Side-chain edits in a minibinder against an Eggerthellaceae anaerobic dehydrogenase component

The target, a component of an anaerobic dehydrogenase from Eggerthellaceae: MEQGTKQSVDSARMNAAESSVVYALFASALSAIPDKKTVDQMISLLEATGTEASSPVVADKTLIQRFYDRMVIATSTLYIPAIESCMRYAREDESGRIEAGQVDGSPMTEVSACYRIYGFDARSLQGFQPLVGSLRPDHLVVELAFMAQLRLVQAGEGVKAQAAQAFADEFLARHLSWVPTLCEFAHQRGEEDVYVQLLEAVKGWIQMDAS

The starting minibinder, 63 residues long: MTEEERALRFFKKIFPPDEYAALKAYGANPENRESFLTLYRMAYKAYAAAFGGDPEALEAYLD

Backbone model:
């Protein structure tokens, strides 16, 4: 997504409606089998965030297998546990390698309550259904999709939009601040691929949105 | 009434019993207290906006 609308004002880089679309596209790209449409969205996200793609991204069987290895198959050596509790409680071993922490209920309880407040139902997410149907509430995909909903409400008018902006800003700061650790984890596992690049793009986007 | 007691009143009214029980147990852990209260403040503000930005209308609903 490129800036095709007026964006010149203040410290804001993108209005709330455009921000909602970006968050939704990140959630979709990280949770869908990478067909041609999804690959086009990945490329748009990388361009919009200034993230350099190291090679062409092609919707083929190799990329589909990489999606499974990175996002779906927990026993894969390439697997990225994109779960807030795993990254908030991550530890470095003696060689500097980041090891994921155990899942626990604290972040899940916090974000689940947030979802209830805004009537967000993670079970309605589109994407590869065996993955999205089993995601923990504190999974990156779910948290990004929730940000998309908050920014969409913010794009409306009145006190509801103002409340959604404040809620979104707090949720971003509290529940997506672990993404840099996730990026470090991903860089330590296998060669750089589009999924690692997407996580870097998410990091860059979140850091810009939080500033 | 303490802010913790106000938070429990709010969550008890808004959330189904099993979700309220989970939130109550979460907030009872001292390590979670500040996060629990932050969640309450965020939720209260969001719900007040749903009541036209009128905290008194929300308070009446919570009674």
């Amino acid at each position: 997504m490129e800036q095709g609308t007026k964006q010149s004002v203040d410290s804001a880089r993108m209005n709330a409606a455009e921000s909602s679309v970006v968050y939704a596209l990140f959630a979709s790209a990280l949770s869908a089998i990478p067909d041609k449409k999804t690959v086009d969205q990945m490329i748009s996200l990388l361009e919009a965030t200034g993230t350099e793609a190291s090679s062409p991204v092609v919707a083929d069987k190799t990329l589909i297998q990489r999606f499974y290895d990175r996002m779906v198959i927990a026993t894969s050596t390439l697997y990225i546990p994109a779960i807030e509790s795993c990254m908030r409680y991550a530890r470095e071993d003696e060689s500097g390698r980041i090891e994921a922490g155990q899942v626990d209920g604290s972040p899940m309880t916090e974000v689940s309550a947030c979802y209830r407040i805004y009537g967000f139902d993670a079970r309605s997410l589109q994407g590869f259904q065996p993955l999205v149907g089993s995601l923990r509430p504190d999974h990156l995909v779910v948290e990004l999709a929730f940000m998309a909903q908050l920014r969409l409400v913010q794009a409306g008018e009145g006190v509801k939009a103002q409340a959604a902006q404040a809620f979104a800003d707090e949720f971003l700061a509290r529940h997506l601040s672990w993404v840099p650790t996730l990026c470090e984890f991903a860089h330590q596992r296998g060669e750089e691929d589009v999924y690692v690049q997407l996580l870097e793009a998410v990091k860059g986007w979140i850091q810009m949105d939080a500033s | 009434m303490t802010e913790e007691e106000r938070a429990l009143r709010f969550f008890k009214k808004i959330f189904p019993p099993d979700e309220y029980a989970a939130l109550k147990a979460y907030g009872a852990n001292p390590e979670n207290r500040e996060s629990f209260l932050t969640l309450y403040r965020m939720a209260y503000k969001a719900y007040a906006a749903a009541f036209g930005g009128d905290p008194e209308a929300l308070e009446a609903y919570l009674d």

The site is helical, spanning target residues S106 to Y118 and V159 to R174. It mixes hydrophobic side chains, such as I117 and F167, with charged ones, such as E110 and R116. Below, residues numbered above 100 belong to the target and all others to the binder. All structures and binding effects are model predictions, not experimental results.

Problem 1. Binder N32, in helix 3, hydrogen-bonds to target S106. Is the binder predicted to bind better with N32L?

Solution. No, worse. The variant has no reliable bound pose. Leucine cannot form the side-chain hydrogen bond, which may explain the loss. The starting design stays.

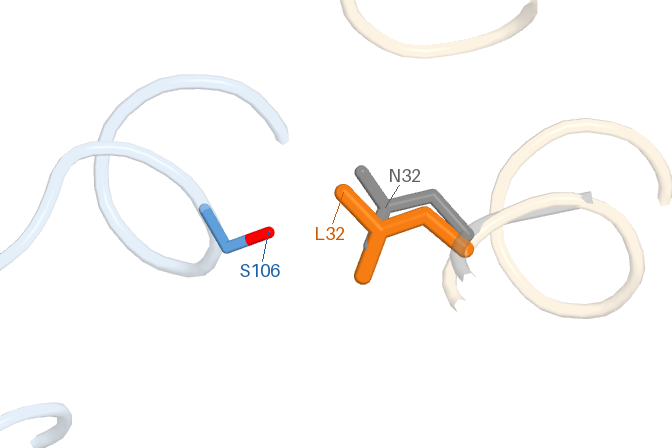
N32L overlaid on the earlier pose near S106, with the old side chain gray, the new one orange and the target blue. In every panel, a dashed line is a polar contact in that particular model; the text counts only contacts that most of the models share.

Problem 2. Y26, in helix 2, lies against S106, T109 and E110 and hydrogen-bonds to E110. In helix 3, L39 touches A113 and A50 grazes K160. Is combining Y26F, L39A and A50E a predicted upgrade?

Solution. No, a large downgrade, with no trustworthy pose. Losing the tyrosine hydroxyl or the leucine's bulk could matter, as could the added charge, but their effects cannot be separated.

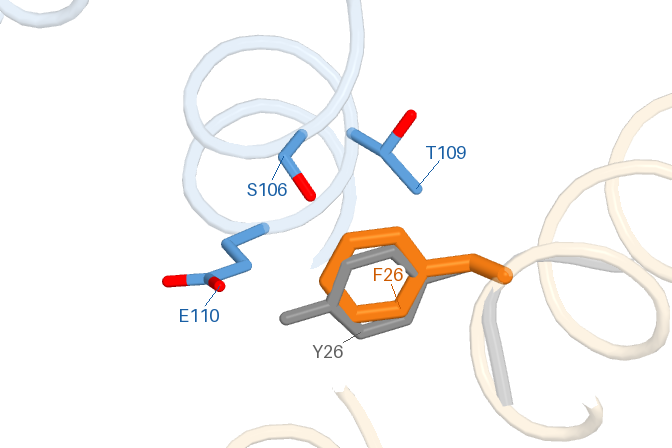
Y26F overlaid on the earlier pose, with target S106, T109 and E110.

Problem 3. Y26 offers both ring packing and a hydrogen bond to E110. Does Y26V compromise predicted recognition of the target?

Solution. Yes, severely. The binder's placement becomes uncertain. Valine is probably too short to replace the ring, and it has no polar group for E110.

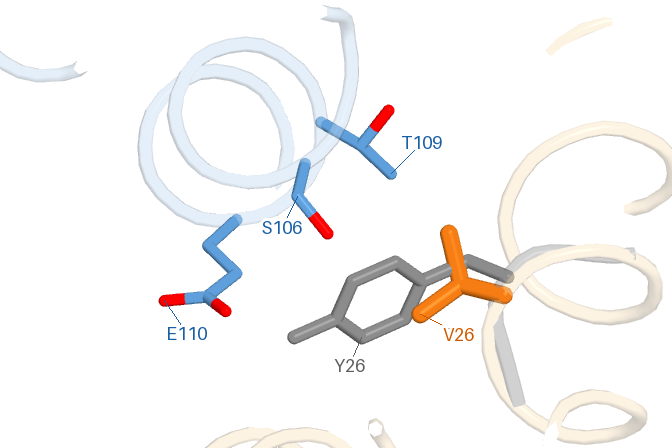
Y26V overlaid on the earlier pose, with target S106, T109 and E110.

Problem 4. E19, in helix 2, rests against R116 and forms a salt bridge with it. Is binding expected to be better with E19R?

Solution. No, far worse. No convincing complex emerges, plausibly because an attractive charge pair becomes two repelling arginines.

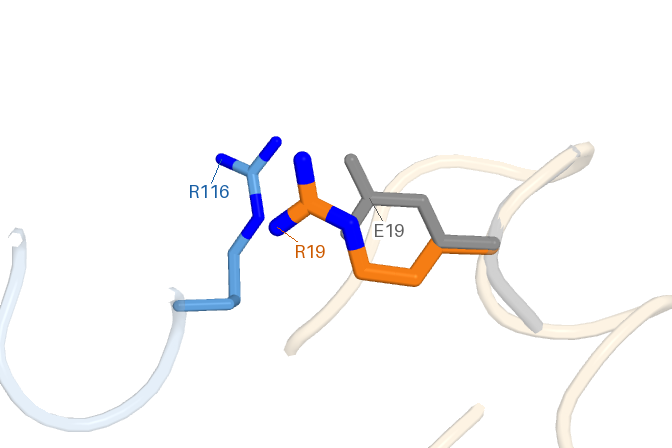
E19R overlaid on the earlier pose, with target R116.

Problem 5. Y47, in helix 3, leans on I117. Is Y47A an upgrade in the model?

Solution. No, more of a sidegrade, so the start remains the best design so far. A47 makes no consistent target contact, suggesting that this ring contributes little.

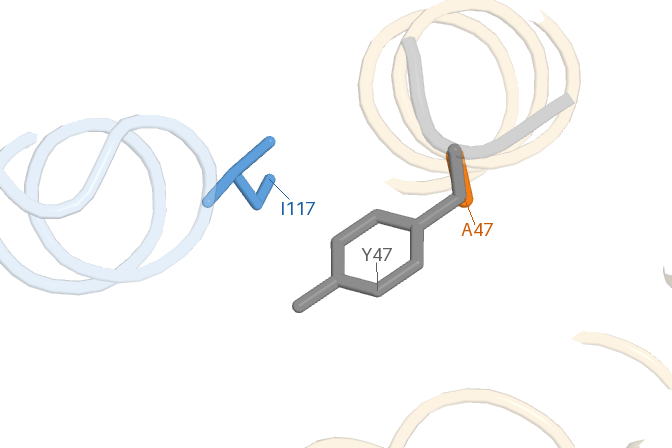
Y47A beside target I117.

Problem 6. Y26 covers S106, T109 and E110, donating a hydrogen bond to the glutamate. Does Y26H compromise modelled recognition?

Solution. No, recognition is predicted to improve greatly, and Y26H is carried forward. Histidine keeps the packing and the hydrogen bond, while binder S35 gains its own bond to E110. The smaller polar ring may let both side chains engage that carboxylate.

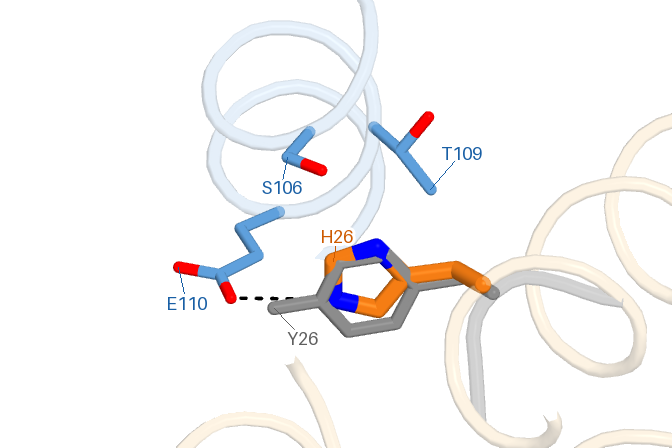
Y26H with target S106, T109 and E110.

Problem 7. L39 sits against the small target residue A113. Is binding predicted to be better with L39V?

Solution. No, far worse. V39 touches E110, A113, C114 and I117, but the binder shifts. F11 and S35 gain packing, while F15 loses A113, P16 loses R116 and H26 loses S106. The shorter, beta-branched side chain seems to gather neighbours at the expense of the overall fit.

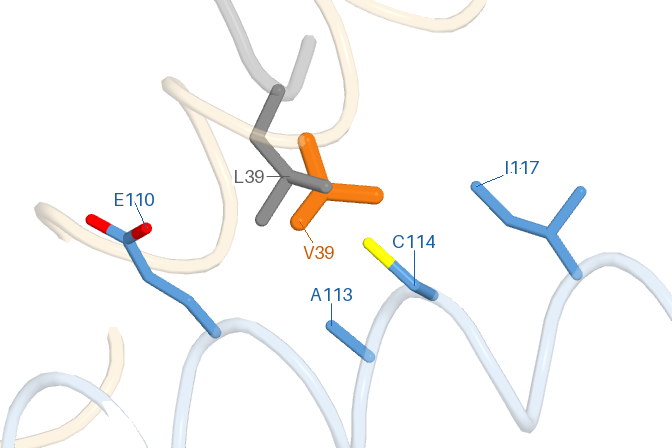
L39V with target E110, A113, C114 and I117.

Problem 8. A22, in helix 2, brushes T109. N32 hydrogen-bonds to S106, and S35, in helix 3, bonds to E110 and has a backbone hydrogen bond with R174. Is combining A22V, N32K and S35D a computed upgrade?

Solution. No, a large downgrade. V22 still only brushes T109, and K32 rests on S106. D35 forms a salt bridge with R174 but also presses its negative charge against E110. That repulsion is a plausible cause, though this trial does not isolate it.

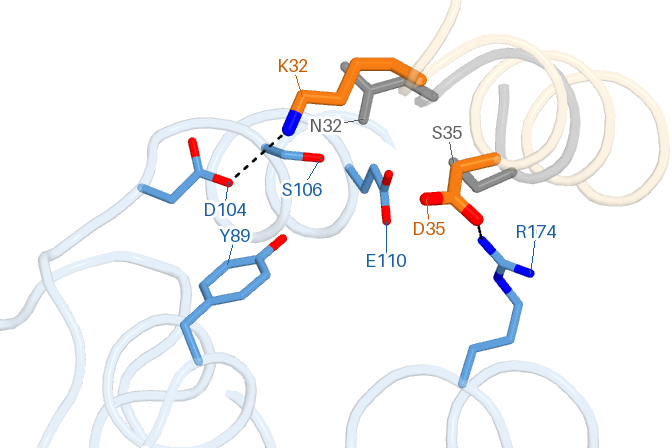
S35D and N32K with target residues including S106, E110 and R174.

Problem 9. A50, in helix 3, only just reaches K160. Does A50F compromise predicted recognition?

Solution. No, recognition improves in the model, and A50F joins Y26H. The ring settles against I117 and Y118, and binder A46 gains contact with F167. Phenylalanine likely covers hydrophobic surface beyond alanine's reach.

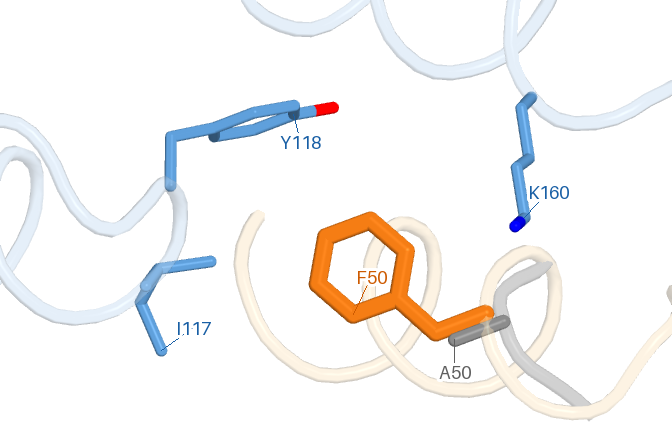
A50F with target I117, Y118 and K160.

Problem 10. The neighbouring A49 sits against V159. Is the binder expected to bind better with A49W?

Solution. No, far worse. The variant has no dependable pose, probably because tryptophan cannot fit where the helices approach closely.

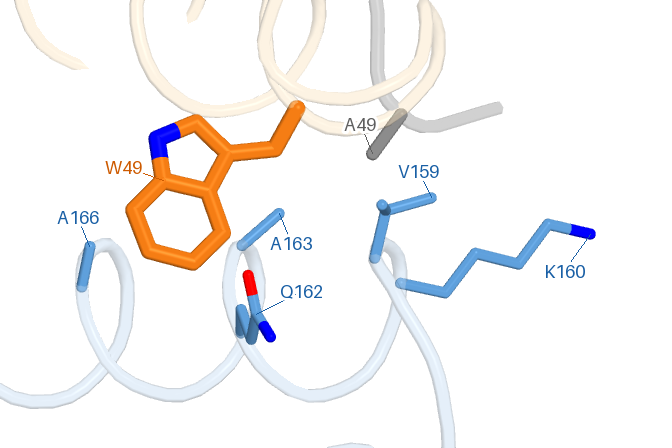
A49W with target residues including V159, K160 and A163.

Problem 11. Loop residue F15 contacts A113, R116 and I117, A22 grazes T109, and A46, in helix 3, meets Y118 and F167. Is combining F15D, A22K and A46W a predicted upgrade?

Solution. No, a large downgrade. D15 trades its packing for a salt bridge with R116, and K22 finds no lasting partner. W46 touches I117, Y118, A163, A164 and F167 and hydrogen-bonds to the I117 backbone, but F50 loses I117 and Y118, and P16 loses R116. Tryptophan may displace F50, although the other edits could share the blame.

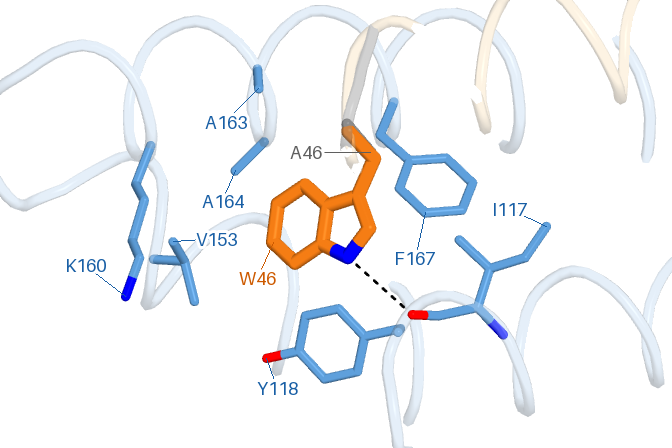
A46W with target residues including I117, Y118, A163 and F167.

Problem 12. M42, in helix 3, lies against F167 and E170. Does M42F compromise computed recognition?

Solution. Yes, severely. No bound arrangement is predicted with confidence. Flexible methionine presumably follows a contour that a rigid ring cannot.

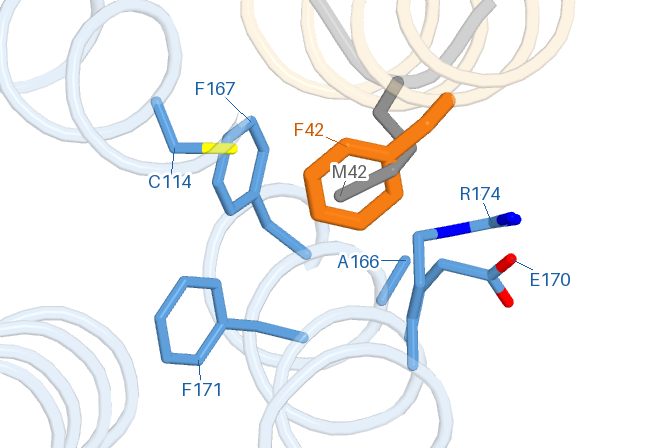
M42F with target residues including F167, E170 and F171.

Problem 13. F15 contacts A113, R116 and I117, N32 now only skims S106, and E56, in helix 4, has no regular target partner. Is binding predicted to be better with F15L, N32H and E56D?

Solution. No, about the same, and the edits are not kept. L15 retains only R116, H32 touches and hydrogen-bonds to S106, and D56 stays unengaged. L23 and L39 move from A113 to T109 and E110 respectively, and S35 gains a bond to R174. Gains and losses may cancel.

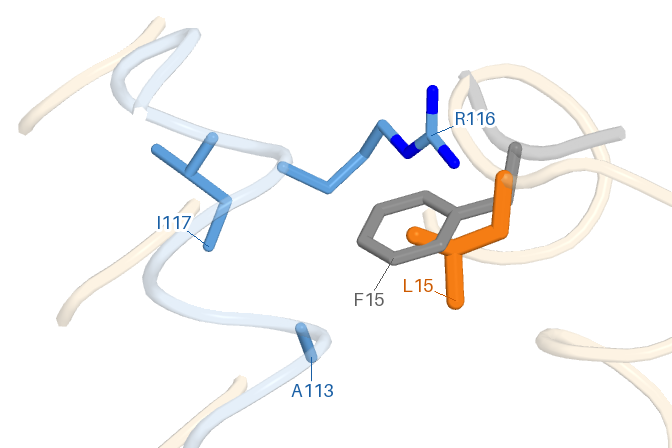
F15L with target A113, R116 and I117.

Problem 14. S35 hydrogen-bonds to E110 and has a backbone bond with R174. Is S35D alone a modelled upgrade?

Solution. No, a large downgrade, without a reliable pose. Aspartate replaces a hydrogen-bond donor with a negative charge beside E110, which supports the repulsion suspected in trial 8.

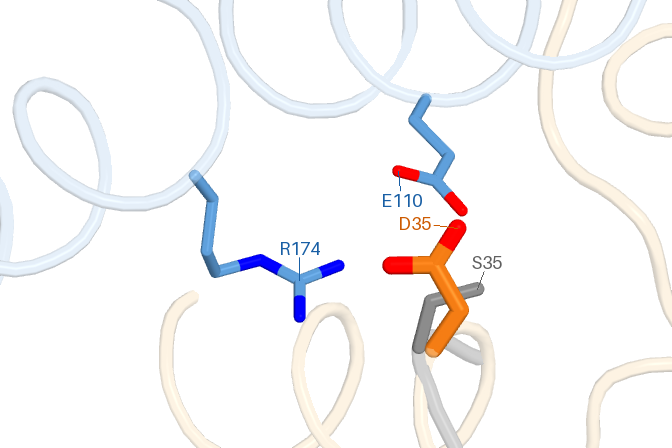
S35D overlaid on the earlier pose, with target E110 and R174.

Problem 15. The methyl group of A49 meets V159. Does A49Y compromise predicted recognition?

Solution. Yes, severely. As with tryptophan, the binder cannot be placed with confidence. Both results suggest too little room for a large ring.

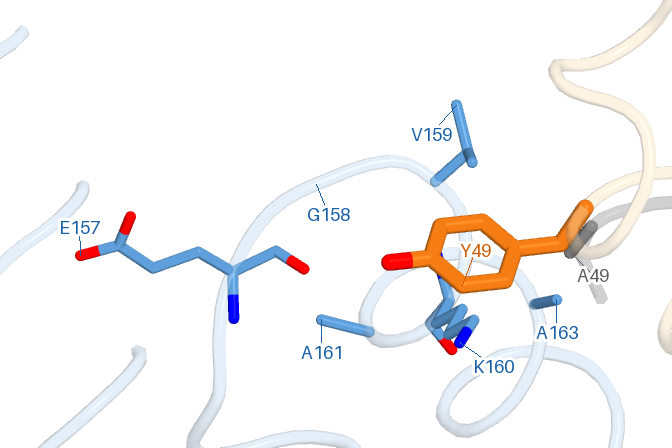
A49Y overlaid on the earlier pose, with target residues including V159, K160 and A163.

Problem 16. F15 contacts A113, R116 and I117, Y47 leans on I117, and E56 has no stable target contact. Is binding expected to be better with F15L, Y47K and E56D?

Solution. Yes, better, and all three edits enter the best design so far. L15 touches A113 and R116, K47 hardly reaches I117, and D56 remains unengaged. F10 and I14, in helix 1, now meet I117, and L23 gains T109. L23 and L39 lose A113, and T38 loses E170. Removing both rings may give helix 1 access to I117. Trial 13 shares two of these edits but also carries N32H, so Y47K cannot take sole credit.

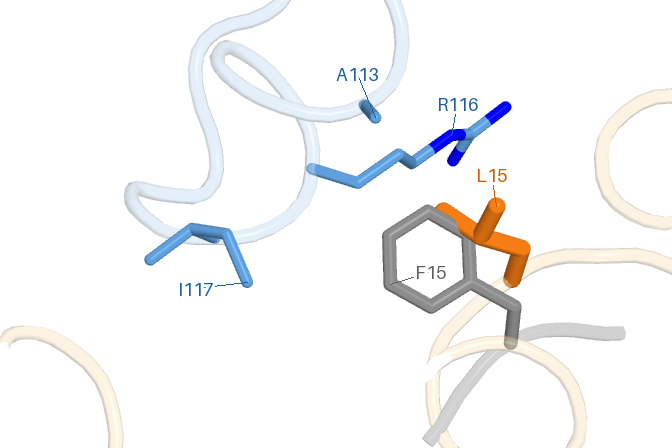
F15L beside target A113, R116 and I117.

Problem 17. A22 makes only glancing contact with T109. Is A22G a predicted upgrade?

Solution. No, more of a sidegrade, and alanine stays. Glycine makes similarly faint contact, so the methyl group appears to add little.

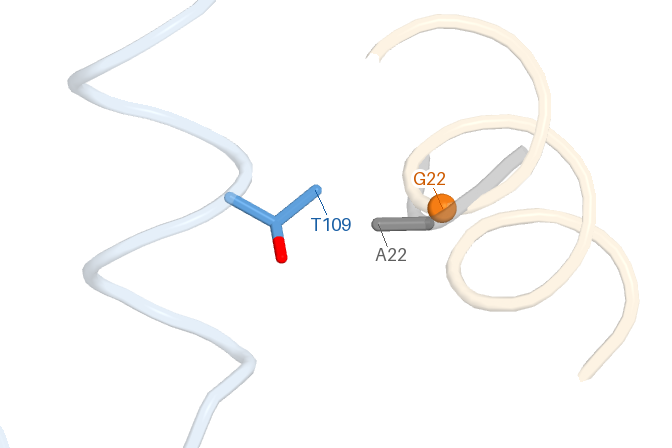
A22G beside target T109.

Problem 18. A46 nestles against Y118 and F167. Does A46I compromise modelled recognition?

Solution. Yes, severely. No credible pose results. Branched isoleucine probably crowds the target's aromatic rings and holds helix 3 away.

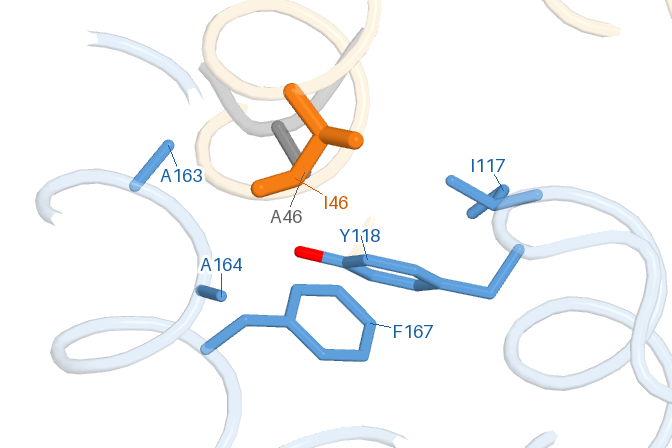
A46I with target residues including Y118, A163 and F167.

The best design overall comes from trial 16 and carries F15L, Y26H, Y47K, A50F and E56D. It is predicted to bind far better than the start, with a confidently modelled interface.

Its sequence: MTEEERALRFFKKILPPDEYAALKAHGANPENRESFLTLYRMAYKAKAAFFGGDPDALEAYLD

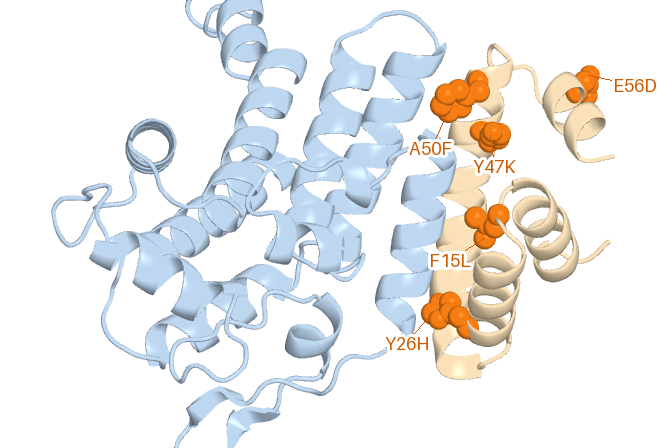
The final complex, with the target pale blue, the binder pale orange and side chains that differ from the start as orange spheres.

On the polar side of the site, the predictions favor a compact hydrogen-bonding ring at binder position 26 and a small neutral donor at 35, with histidine and serine both engaging target E110. They also favor glutamate at 19, opposite R116, and leucine over valine at 39.

On the hydrophobic side, they favor flexible methionine at 42 against F167, alanines at 46 and 49 where space appears tight, and phenylalanine at 50 against Y118 and K160. Binder F10, I14 and A43 cover I117, while L15 and P16 lie against R116. The ring at 47 and the methyl at 22 appear dispensable.

The predictions argue against a positive charge at 19, a negative charge at 35, valine at 26, leucine at 32, a rigid ring at 42 and extra bulk at 46 or 49. A side chain that gains contacts is no help if it unseats the rest of the interface.